# Mutating a nanobody against a PadR-domain protein

The surface covered by the nanobody was largely helical, with adjoining loops, and mixed hydrophobic side chains with polar and charged ones. It belonged to a PadR N-terminal domain-containing transcription regulator from Thermocladium.

Target sequence: MESRAFKRFIDKLTKENLWIYIIRTLMEGNKTGYEIVKSIKALGISTSTVNVYMVLYKMEREGLIKSIARNNSKYYENTQMGLTAFNAALTFLGSLANKLGCDFRCGS

Starting nanobody: QVQLQESGGGLVQPGGSLRLSCAASGSTISDYDVGWYRQPPGKQREWVATINTNGITYYADSVKGRFAISRDNAKNTVYLQMNDLKPEDTAVYYCNAATEEGESWGQGTQVTVSS

Predicted structure:
């Protein structure tokens, strides 16, 4: 049984913060926007093609990723700023989980 | 629930113009974030332009200044005005309408810019 509060929590951590997952998938190699959409959906994150592209647009303007042209296609890659933000987000999530009593100490 | 039908594609010379239409039925188009995407021959689908529920528009760099997306609520239709067309704009153009709950695609309309 899923409460509305839990659903909001999931949405805030996933589709409202796709930038984390986008940076993670780009660590596997440069990708087109459509490949990123497929990768995000493969994680089971409920989102739309429109939403992923709007996030990519914002991330590029913020300097978290950059695009490059290759074979008349637009590919994305991580920037150092994006990787730094990603690592800070992971540290924050771990710290937050520990404050809430989660057993992340056992999770590797 | 929303059904989308694109129209307005065709054959055009470089430098020419076309207006694509994305007619919606089954729901009110202004309730959706609507985007145009295109799939050039032998390539993956790529984003072109978006108009959100608040009427704010966004464009891919490759079309900025040449293409304009707009919405006509009375006709329940979103348009893509394409000016100064180039051979690299040749593609099947698709309309996508999305909410938090899901997304719908049209069937696509062919745009061919002769070189």
């Amino acid at each position: 049984m899923e409460s509305r509060a839990f659903k909001r929590f999931i949405d805030k951590l996933t589709k409202e913060n796709l930038w984390i997952y986008i940076i993670r998938t780009l660590m596997e190699g440069n990708k087109t926007g459509y490949e990123i959409v497929k990768s995000i959906k493969a994680l089971g994150i409920s989102t739309s093609t429109v939403n992923v592209y709007m996030v990519l647009y914002k991330m590029e303007r913020e300097g978290l990723i950059k695009s490059i042209a290759r074979n008349n296609s637009k590919y994305y890659e991580n920037t150092q700023m994006g990787l730094t933000a990603f690592n800070a987000a992971l540290t924050f999530l771990g710290s937050l989980a520990n404050k809430l009593g989660c057993d992340f100490r056992c999770g590797s | 629930q929303v059904q989308l039908q694109e129209s307005g594609g065709g054959l055009v010379q470089p430098g020419g113009s076309l207006r694509l239409s994305c007619a919606a039925s089954g729901s009110t188009i202004s309730d959706y974030d609507v985007g145009w995407y295109r799939q050039p021959p032998g390539k993956q689908r790529e984003w072109v332009a978006t108009i959100n529920t608040n009427g704010i528009t966004y464009y891919a760099d490759s079309v900025k200044g040449r293409f304009a997306i707009s919405r006509d609520n009375a006709k329940n239709t979103v348009y893509l005005q394409m000016n100064d067309l180039k051979p690299e704009d040749t593609a099947v153009y698709y309309c996508n309408a999305a909410t938090e709950e899901g997304e719908s695609w049209g069937q696509g309309t062919q745009v061919t810019v002769s070189s």

Numbering runs sequentially along each chain and follows no antibody scheme. Every structure, gain and loss described here was computed rather than measured.

In the starting model, the binder's framework Tyr37, Trp47 and Trp105, with CDR2 Thr50 and Tyr58, covered the target's Thr49, Val50, Tyr53, Met54 and Tyr57. Its CDR3 Glu103 formed a salt bridge with target Lys41. Each mutant was compared with the parent sequence, meaning the best design up to that point. Mutations always refer to the binder.

1. Aspartate 33 to asparagine in CDR1, with tyrosine 59 to histidine in CDR2, was predicted to be deleterious. The original residues had only grazed target Val50 and Tyr57, respectively. The mutant had no reliable docked position, and such light contacts did not explain why.

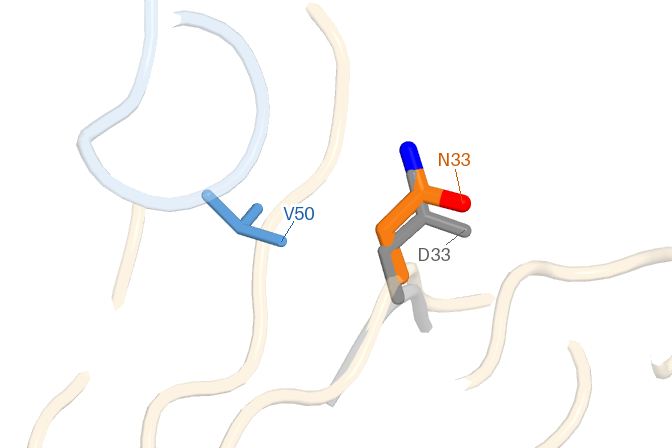
Aspartate 33 to asparagine near target Val50, with the old side chain gray, the new one orange and target residues blue. Throughout, dashed lines are the polar contacts of just the one model drawn; the description keeps to bonds found in a majority of the models.

2. Glycine 35 to valine in CDR1 and glutamate 100 to tyrosine in CDR3 were expected to reduce affinity greatly. Gly35 had brushed target Val50, and Glu100 target Lys15. The mutant could not be placed with confidence. A branched side chain replacing glycine may have caused crowding, while tyrosine removed a negative charge near the lysine.

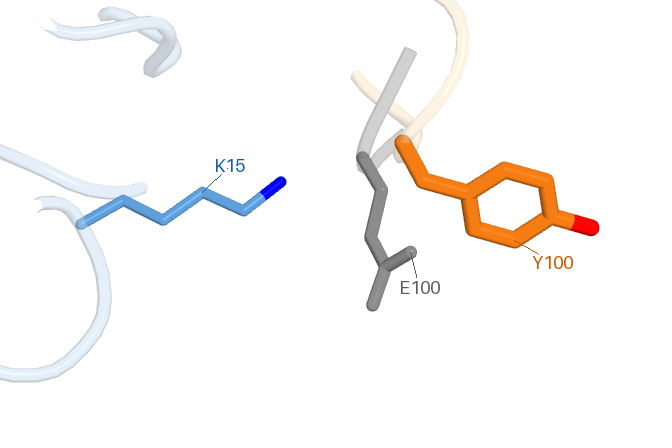
Glutamate 100 to tyrosine near target Lys15, overlaid on the parent's pose.

3. Aspartate 33 to serine, with alanine 98 to phenylalanine in CDR3, gave a much poorer predicted binder. Asp33 had scarcely reached target Val50, but the methyl group of Ala98 had rested against it. No dependable complex emerged, perhaps because an aromatic ring could not fit in that space.

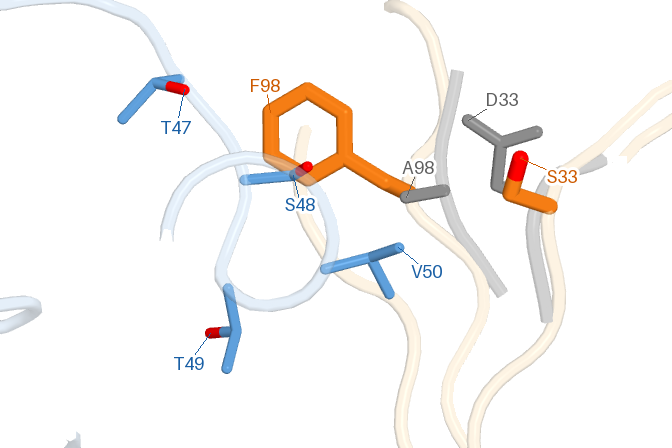
Alanine 98 to phenylalanine and aspartate 33 to serine near target Thr47 through Val50, overlaid on the parent's pose.

4. Alanine 98 to glycine and glutamate 100 to aspartate were predicted to be beneficial. Gly98 gave up the packing on target Val50, which binder Asp33 and Asn96 now supplied. Asp100 lay against target Lys15 and made a backbone hydrogen bond to target Ser46, although some framework contacts were lost. The smaller side chains may have let CDR3 settle closer. This mutant became the parent sequence.

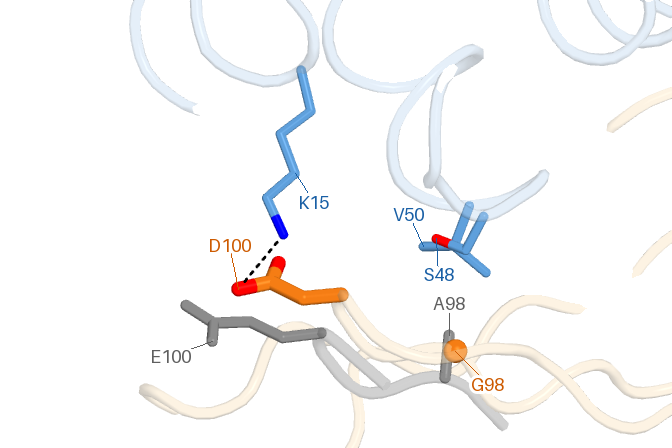
Glutamate 100 to aspartate and alanine 98 to glycine, with target Lys15, Ser48 and Val50.

5. Threonine 28 to alanine and aspartate 33 to asparagine in CDR1, plus asparagine 54 to aspartate in CDR2, were expected to enhance affinity. Binder positions 28 and 54 made no steady contact before or after. Asn33 kept the packing on target Val50, added target Met54 and hydrogen-bonded to target Asn51; its amide can donate hydrogen bonds, which a carboxylate cannot. Binder Asn96 now bonded to the backbone of target Val50, and the backbone of binder Thr99 to target Ser48 and Asn51, while Asp100 lost its bond to target Ser46. All three mutations were carried forward. Asn33 had also appeared in mutant 1, suggesting that His59 or the earlier CDR3 had been the difficulty there.

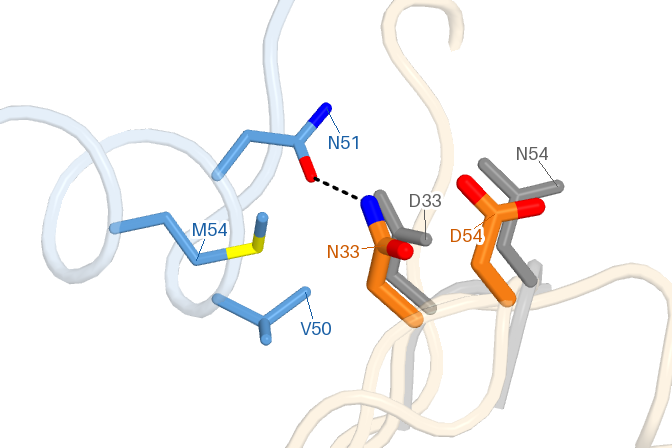
Aspartate 33 to asparagine and asparagine 54 to aspartate, with target Val50, Asn51 and Met54.

6. Combining glycine 35 to valine, glycine 98 to leucine and aspartate 100 to asparagine was predicted to destabilize the complex severely. Both glycines had skimmed target Val50, and Asp100 had held target Lys15 through packing and a backbone hydrogen bond. No convincing pose was found. Added bulk at either glycine, or the lost charge, could have been responsible.

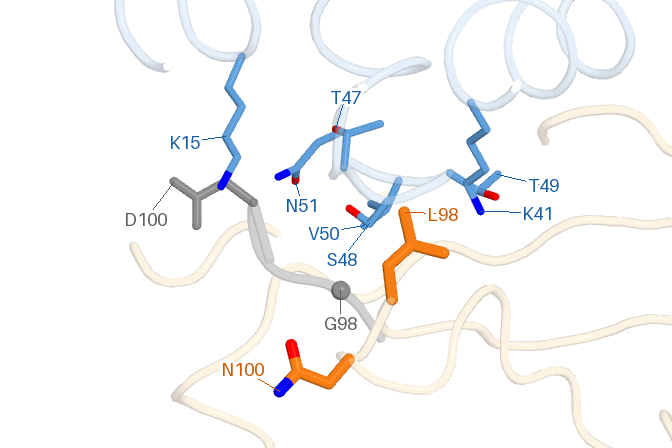
Aspartate 100 to asparagine and glycine 98 to leucine near target Lys15, Ser48, Val50 and Asn51, overlaid on the parent's pose.

7. Glycine 35 to asparagine, with tyrosine 59 to glutamine, was predicted to be very harmful. Gly35 had lain just within reach of target Val50, and Tyr59 had made no stable contact. The binding geometry became uncertain, as with every replacement at either position. Perhaps these residues supported the nanobody's own shape, but they were never changed alone.

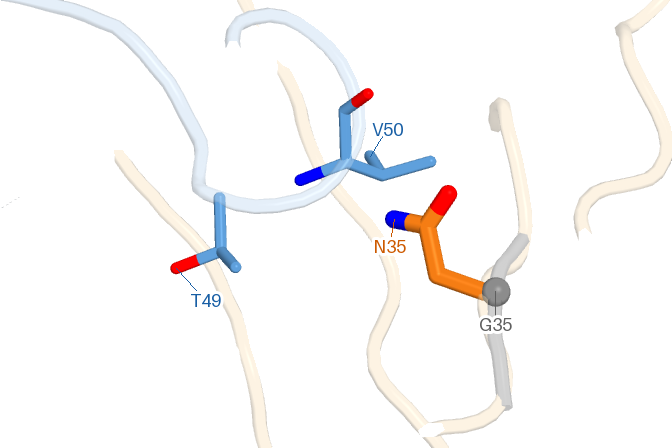
Glycine 35 to asparagine near target Thr49 and Val50, overlaid on the parent's pose.

8. Threonine 99 to phenylalanine and aspartate 100 to tryptophan, both in CDR3, made a far poorer predicted binder. The parent's backbone here had hydrogen-bonded to target Ser48, Asn51 and Lys15. The mutant could not be docked reliably. Backbone bonds depend on a loop's exact path, which adjacent aromatic rings may have disturbed.

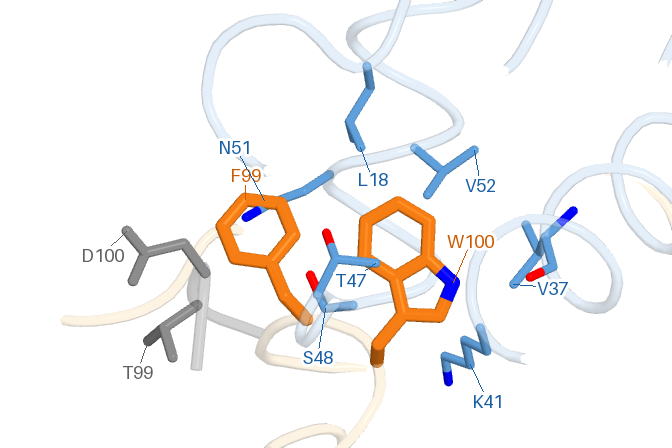
Aspartate 100 to tryptophan and threonine 99 to phenylalanine near target Lys41, Thr47, Ser48 and Asn51, overlaid on the parent's pose.

9. Asparagine 33 to aspartate, with glutamate 101 to aspartate in CDR3, was expected to reduce affinity. Asp101 preserved the salt bridge to target Lys15 and the backbone bond to target Ser46. Asp33 still packed but lost its hydrogen bond to target Asn51, and binder Asn96 and Thr99 lost theirs to target Val50 and Asn51. This pointed to the amide at position 33 as a support for the neighboring bonds.

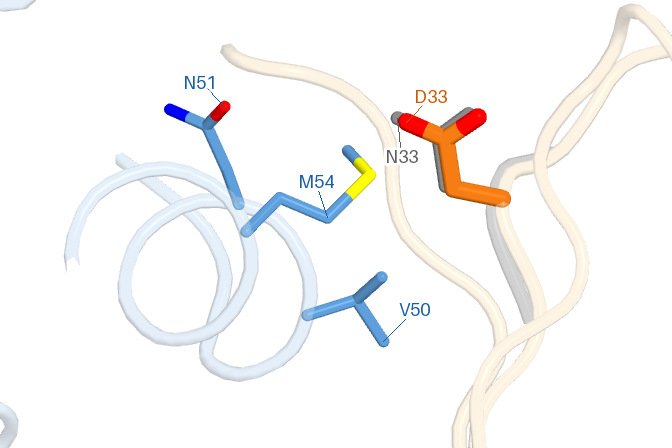
Asparagine 33 to aspartate, with target Val50, Asn51 and Met54.

10. Asparagine 33 to glutamine, glycine 98 to leucine and aspartate 100 to tryptophan were together predicted to be strongly deleterious. All three enlarged residues that had faced target Val50, Asn51 or Lys15. No trustworthy pose remained, so crowding was plausible but could not be assigned to one site.

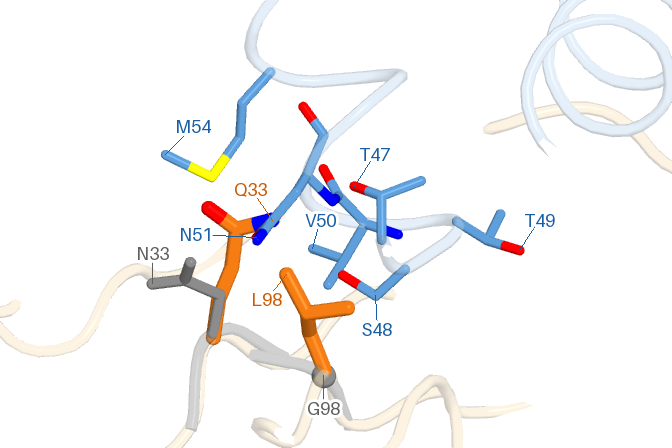
Asparagine 33 to glutamine and glycine 98 to leucine near target Ser48, Val50, Asn51 and Met54, overlaid on the parent's pose.

11. Valine 34 to threonine in CDR1 and tyrosine 58 to isoleucine in CDR2 were predicted to destabilize the complex. Thr34 grazed target Val50 as valine had, and Ile58 still leaned on target Tyr57. The contacts did not explain the decline, though isoleucine offers a neighboring tyrosine less flat surface than a ring does.

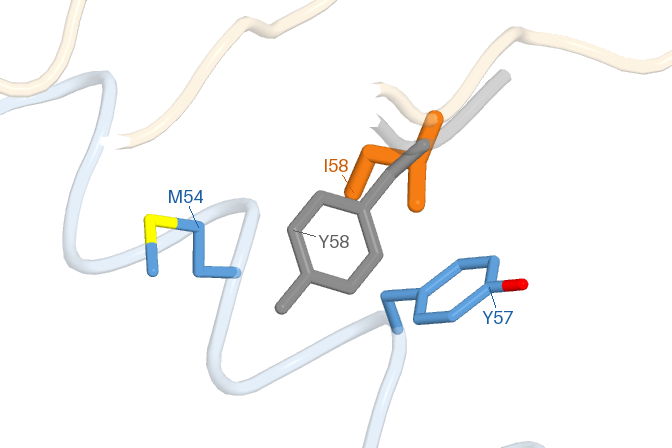
Tyrosine 58 to isoleucine, with target Met54 and Tyr57.

12. Asparagine 33 to tyrosine, isoleucine 56 to aspartate in CDR2 and glycine 102 to glutamate in CDR3 yielded a poorer predicted binder. Binder positions 56 and 102 had little or no contact in either form. Tyr33 covered target Val50 and Met54, but the same hydrogen bonds disappeared as in mutant 9. Packing alone seemed insufficient at this position.

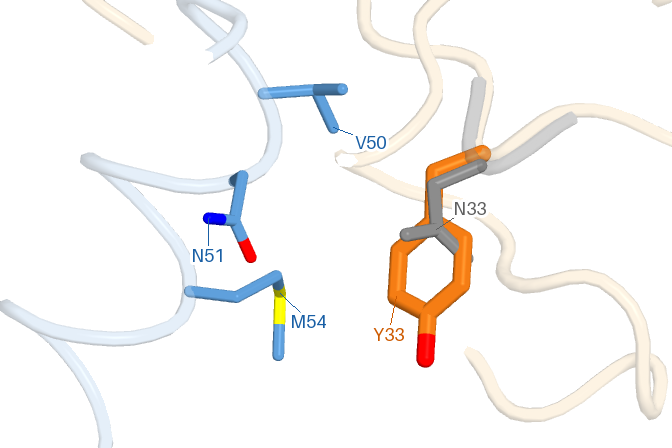
Asparagine 33 to tyrosine, with target Val50, Asn51 and Met54.

13. Asparagine 33 to aspartate, glycine 98 to alanine and aspartate 100 to glutamate were expected to reduce affinity sharply. All three restored starting residues. Ala98 regained target Val50, but Asp33 lost target Asn51 and Met54, and Glu100 merely brushed target Lys15. Binder Asn96 and Thr99 also lost bonds to target Val50 and Ser48. Extra packing elsewhere apparently did not compensate.

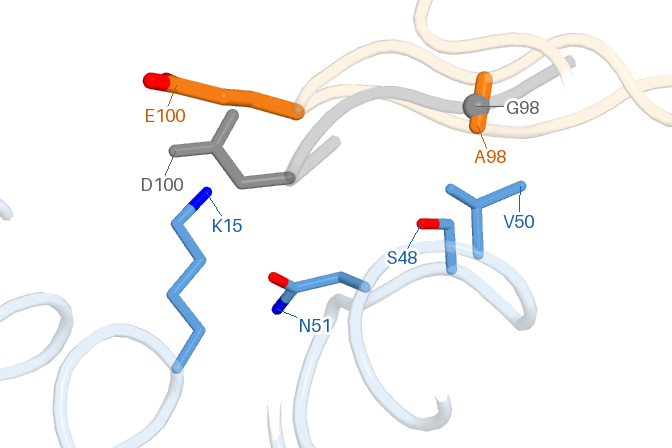
Aspartate 100 to glutamate and glycine 98 to alanine, with target Lys15, Ser48, Val50 and Asn51.

14. Asparagine 52 to aspartate in CDR2, with glutamate 101 to tyrosine, was predicted to be helpful. Asp52 stayed against target Met54. Tyr101 gave up the salt bridge to target Lys15 but kept the backbone bond to target Ser46. Meanwhile binder Asp100 gained a hydrogen bond to target Asn51, and binder Tyr58 reached target Met54. These gains may have outweighed the ion pair, since exposed salt bridges often contribute little. Both mutations entered the parent sequence.

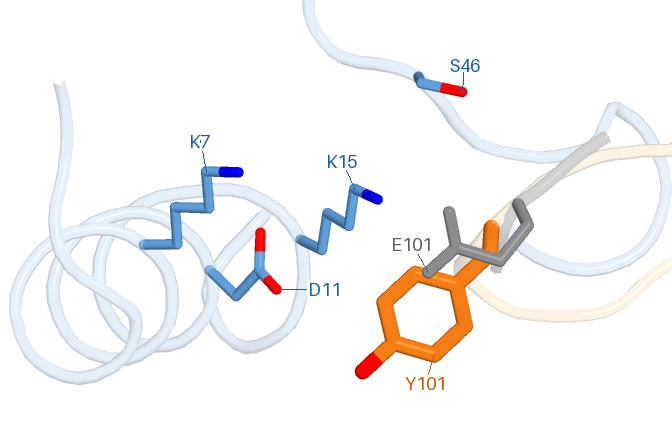
Glutamate 101 to tyrosine, with target Lys7, Asp11, Lys15 and Ser46.

15. Valine 34 to phenylalanine, glycine 98 to proline and tyrosine 101 to threonine were predicted to be highly deleterious. Positions 34 and 101 kept their contacts, and Pro98 pressed on target Ser48. Binder Thr99 lost its backbone bond to that serine, possibly because proline constrained the loop. Framework Gln44 also lost its bond to target Glu35, and Arg45 its packing on target Tyr34.

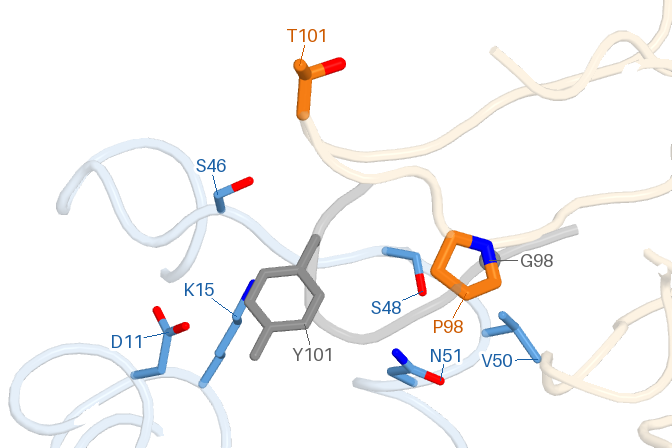
Glycine 98 to proline and tyrosine 101 to threonine, with target Lys15, Ser46, Ser48 and Val50.

16. Threonine 50 to valine in CDR2, with aspartate 100 to serine, was predicted to destabilize the complex markedly. The binder's new valine packed on target Val50 and Met54 as threonine had. Ser100 contacted target Lys15 but lacked aspartate's hydrogen bond to target Asn51. That loss was the visible suspect, although removing threonine's hydroxyl may also have mattered.

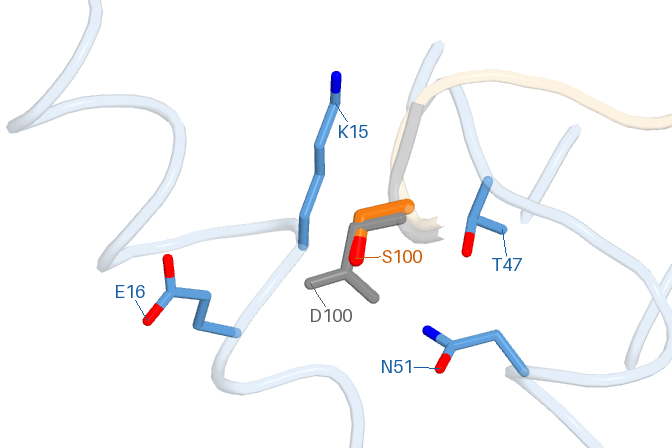
Aspartate 100 to serine, with target Lys15, Glu16, Thr47 and Asn51.

17. Tyrosine 58 to isoleucine, glycine 98 to asparagine and tyrosine 101 to serine produced a much poorer predicted binder. Tyr58 had spanned target Met54 and Tyr57, Gly98 had skimmed target Ser48, Val50 and Asn51, and the Tyr101 backbone had bonded to target Ser46. No credible pose was obtained. Ile58 had still docked in mutant 11, which cast suspicion on the CDR3 mutations.

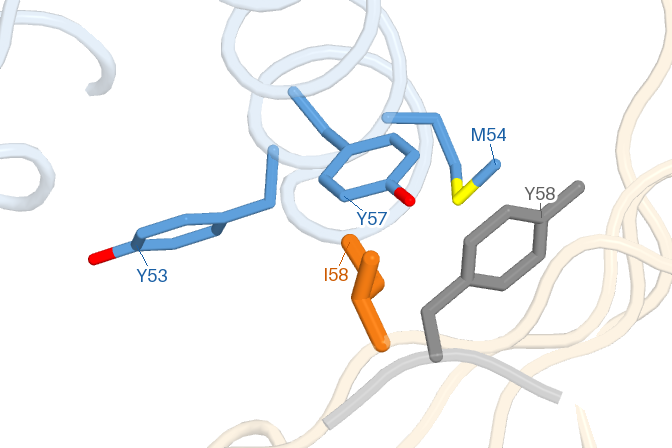
Tyrosine 58 to isoleucine near target Tyr53, Met54 and Tyr57, overlaid on the parent's pose.

Mutant 14 was the best design overall and a far better predicted binder than the start, with a moderately confident interface. It carried Ala28, Asn33, Asp52, Asp54, Gly98, Asp100 and Tyr101.

Final nanobody: QVQLQESGGGLVQPGGSLRLSCAASGSAISDYNVGWYRQPPGKQREWVATIDTDGITYYADSVKGRFAISRDNAKNTVYLQMNDLKPEDTAVYYCNAGTDYGESWGQGTQVTVSS

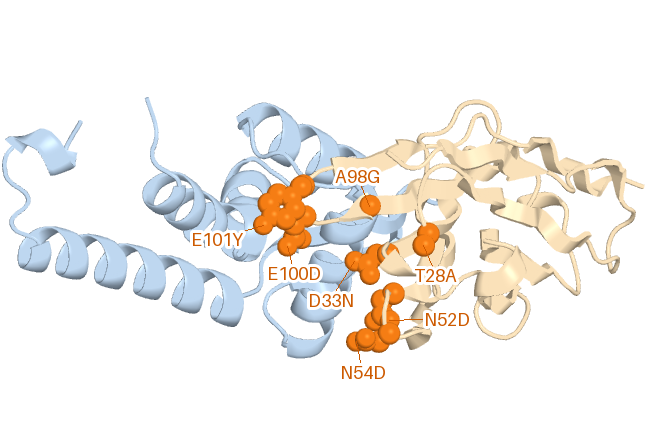
The final complex, with the target pale blue, the binder pale orange and side chains that differ from the start as orange spheres.

The predictions favored covering the target's Thr49, Val50, Tyr53, Met54 and Tyr57 with the binder's aromatic Tyr37, Trp47, Tyr58 and Trp105. Binder Glu103 paired with target Lys41, and binder Gln44 bonded to target Thr32 and Glu35. Of these binder residues, only Tyr58 was ever varied.

The gains came alongside hydrogen bonds to the target's Ser46 to Asn51 stretch. The models favored a short amide at binder position 33 and a short carboxylate at 100, both bonding to target Asn51. They also favored glycine at 98, perhaps because it let the CDR3 backbone at 99 and 101 approach the target. A salt bridge to target Lys15 appeared dispensable. Since mutations always came in groups, these preferences remain inferences. The predictions argued against any side chain at binder positions 35 and 98, large rings at 99 and 100, replacing Val34, Tyr58 or Tyr59, and trading the hydrogen bonds to target Asn51 for packing alone.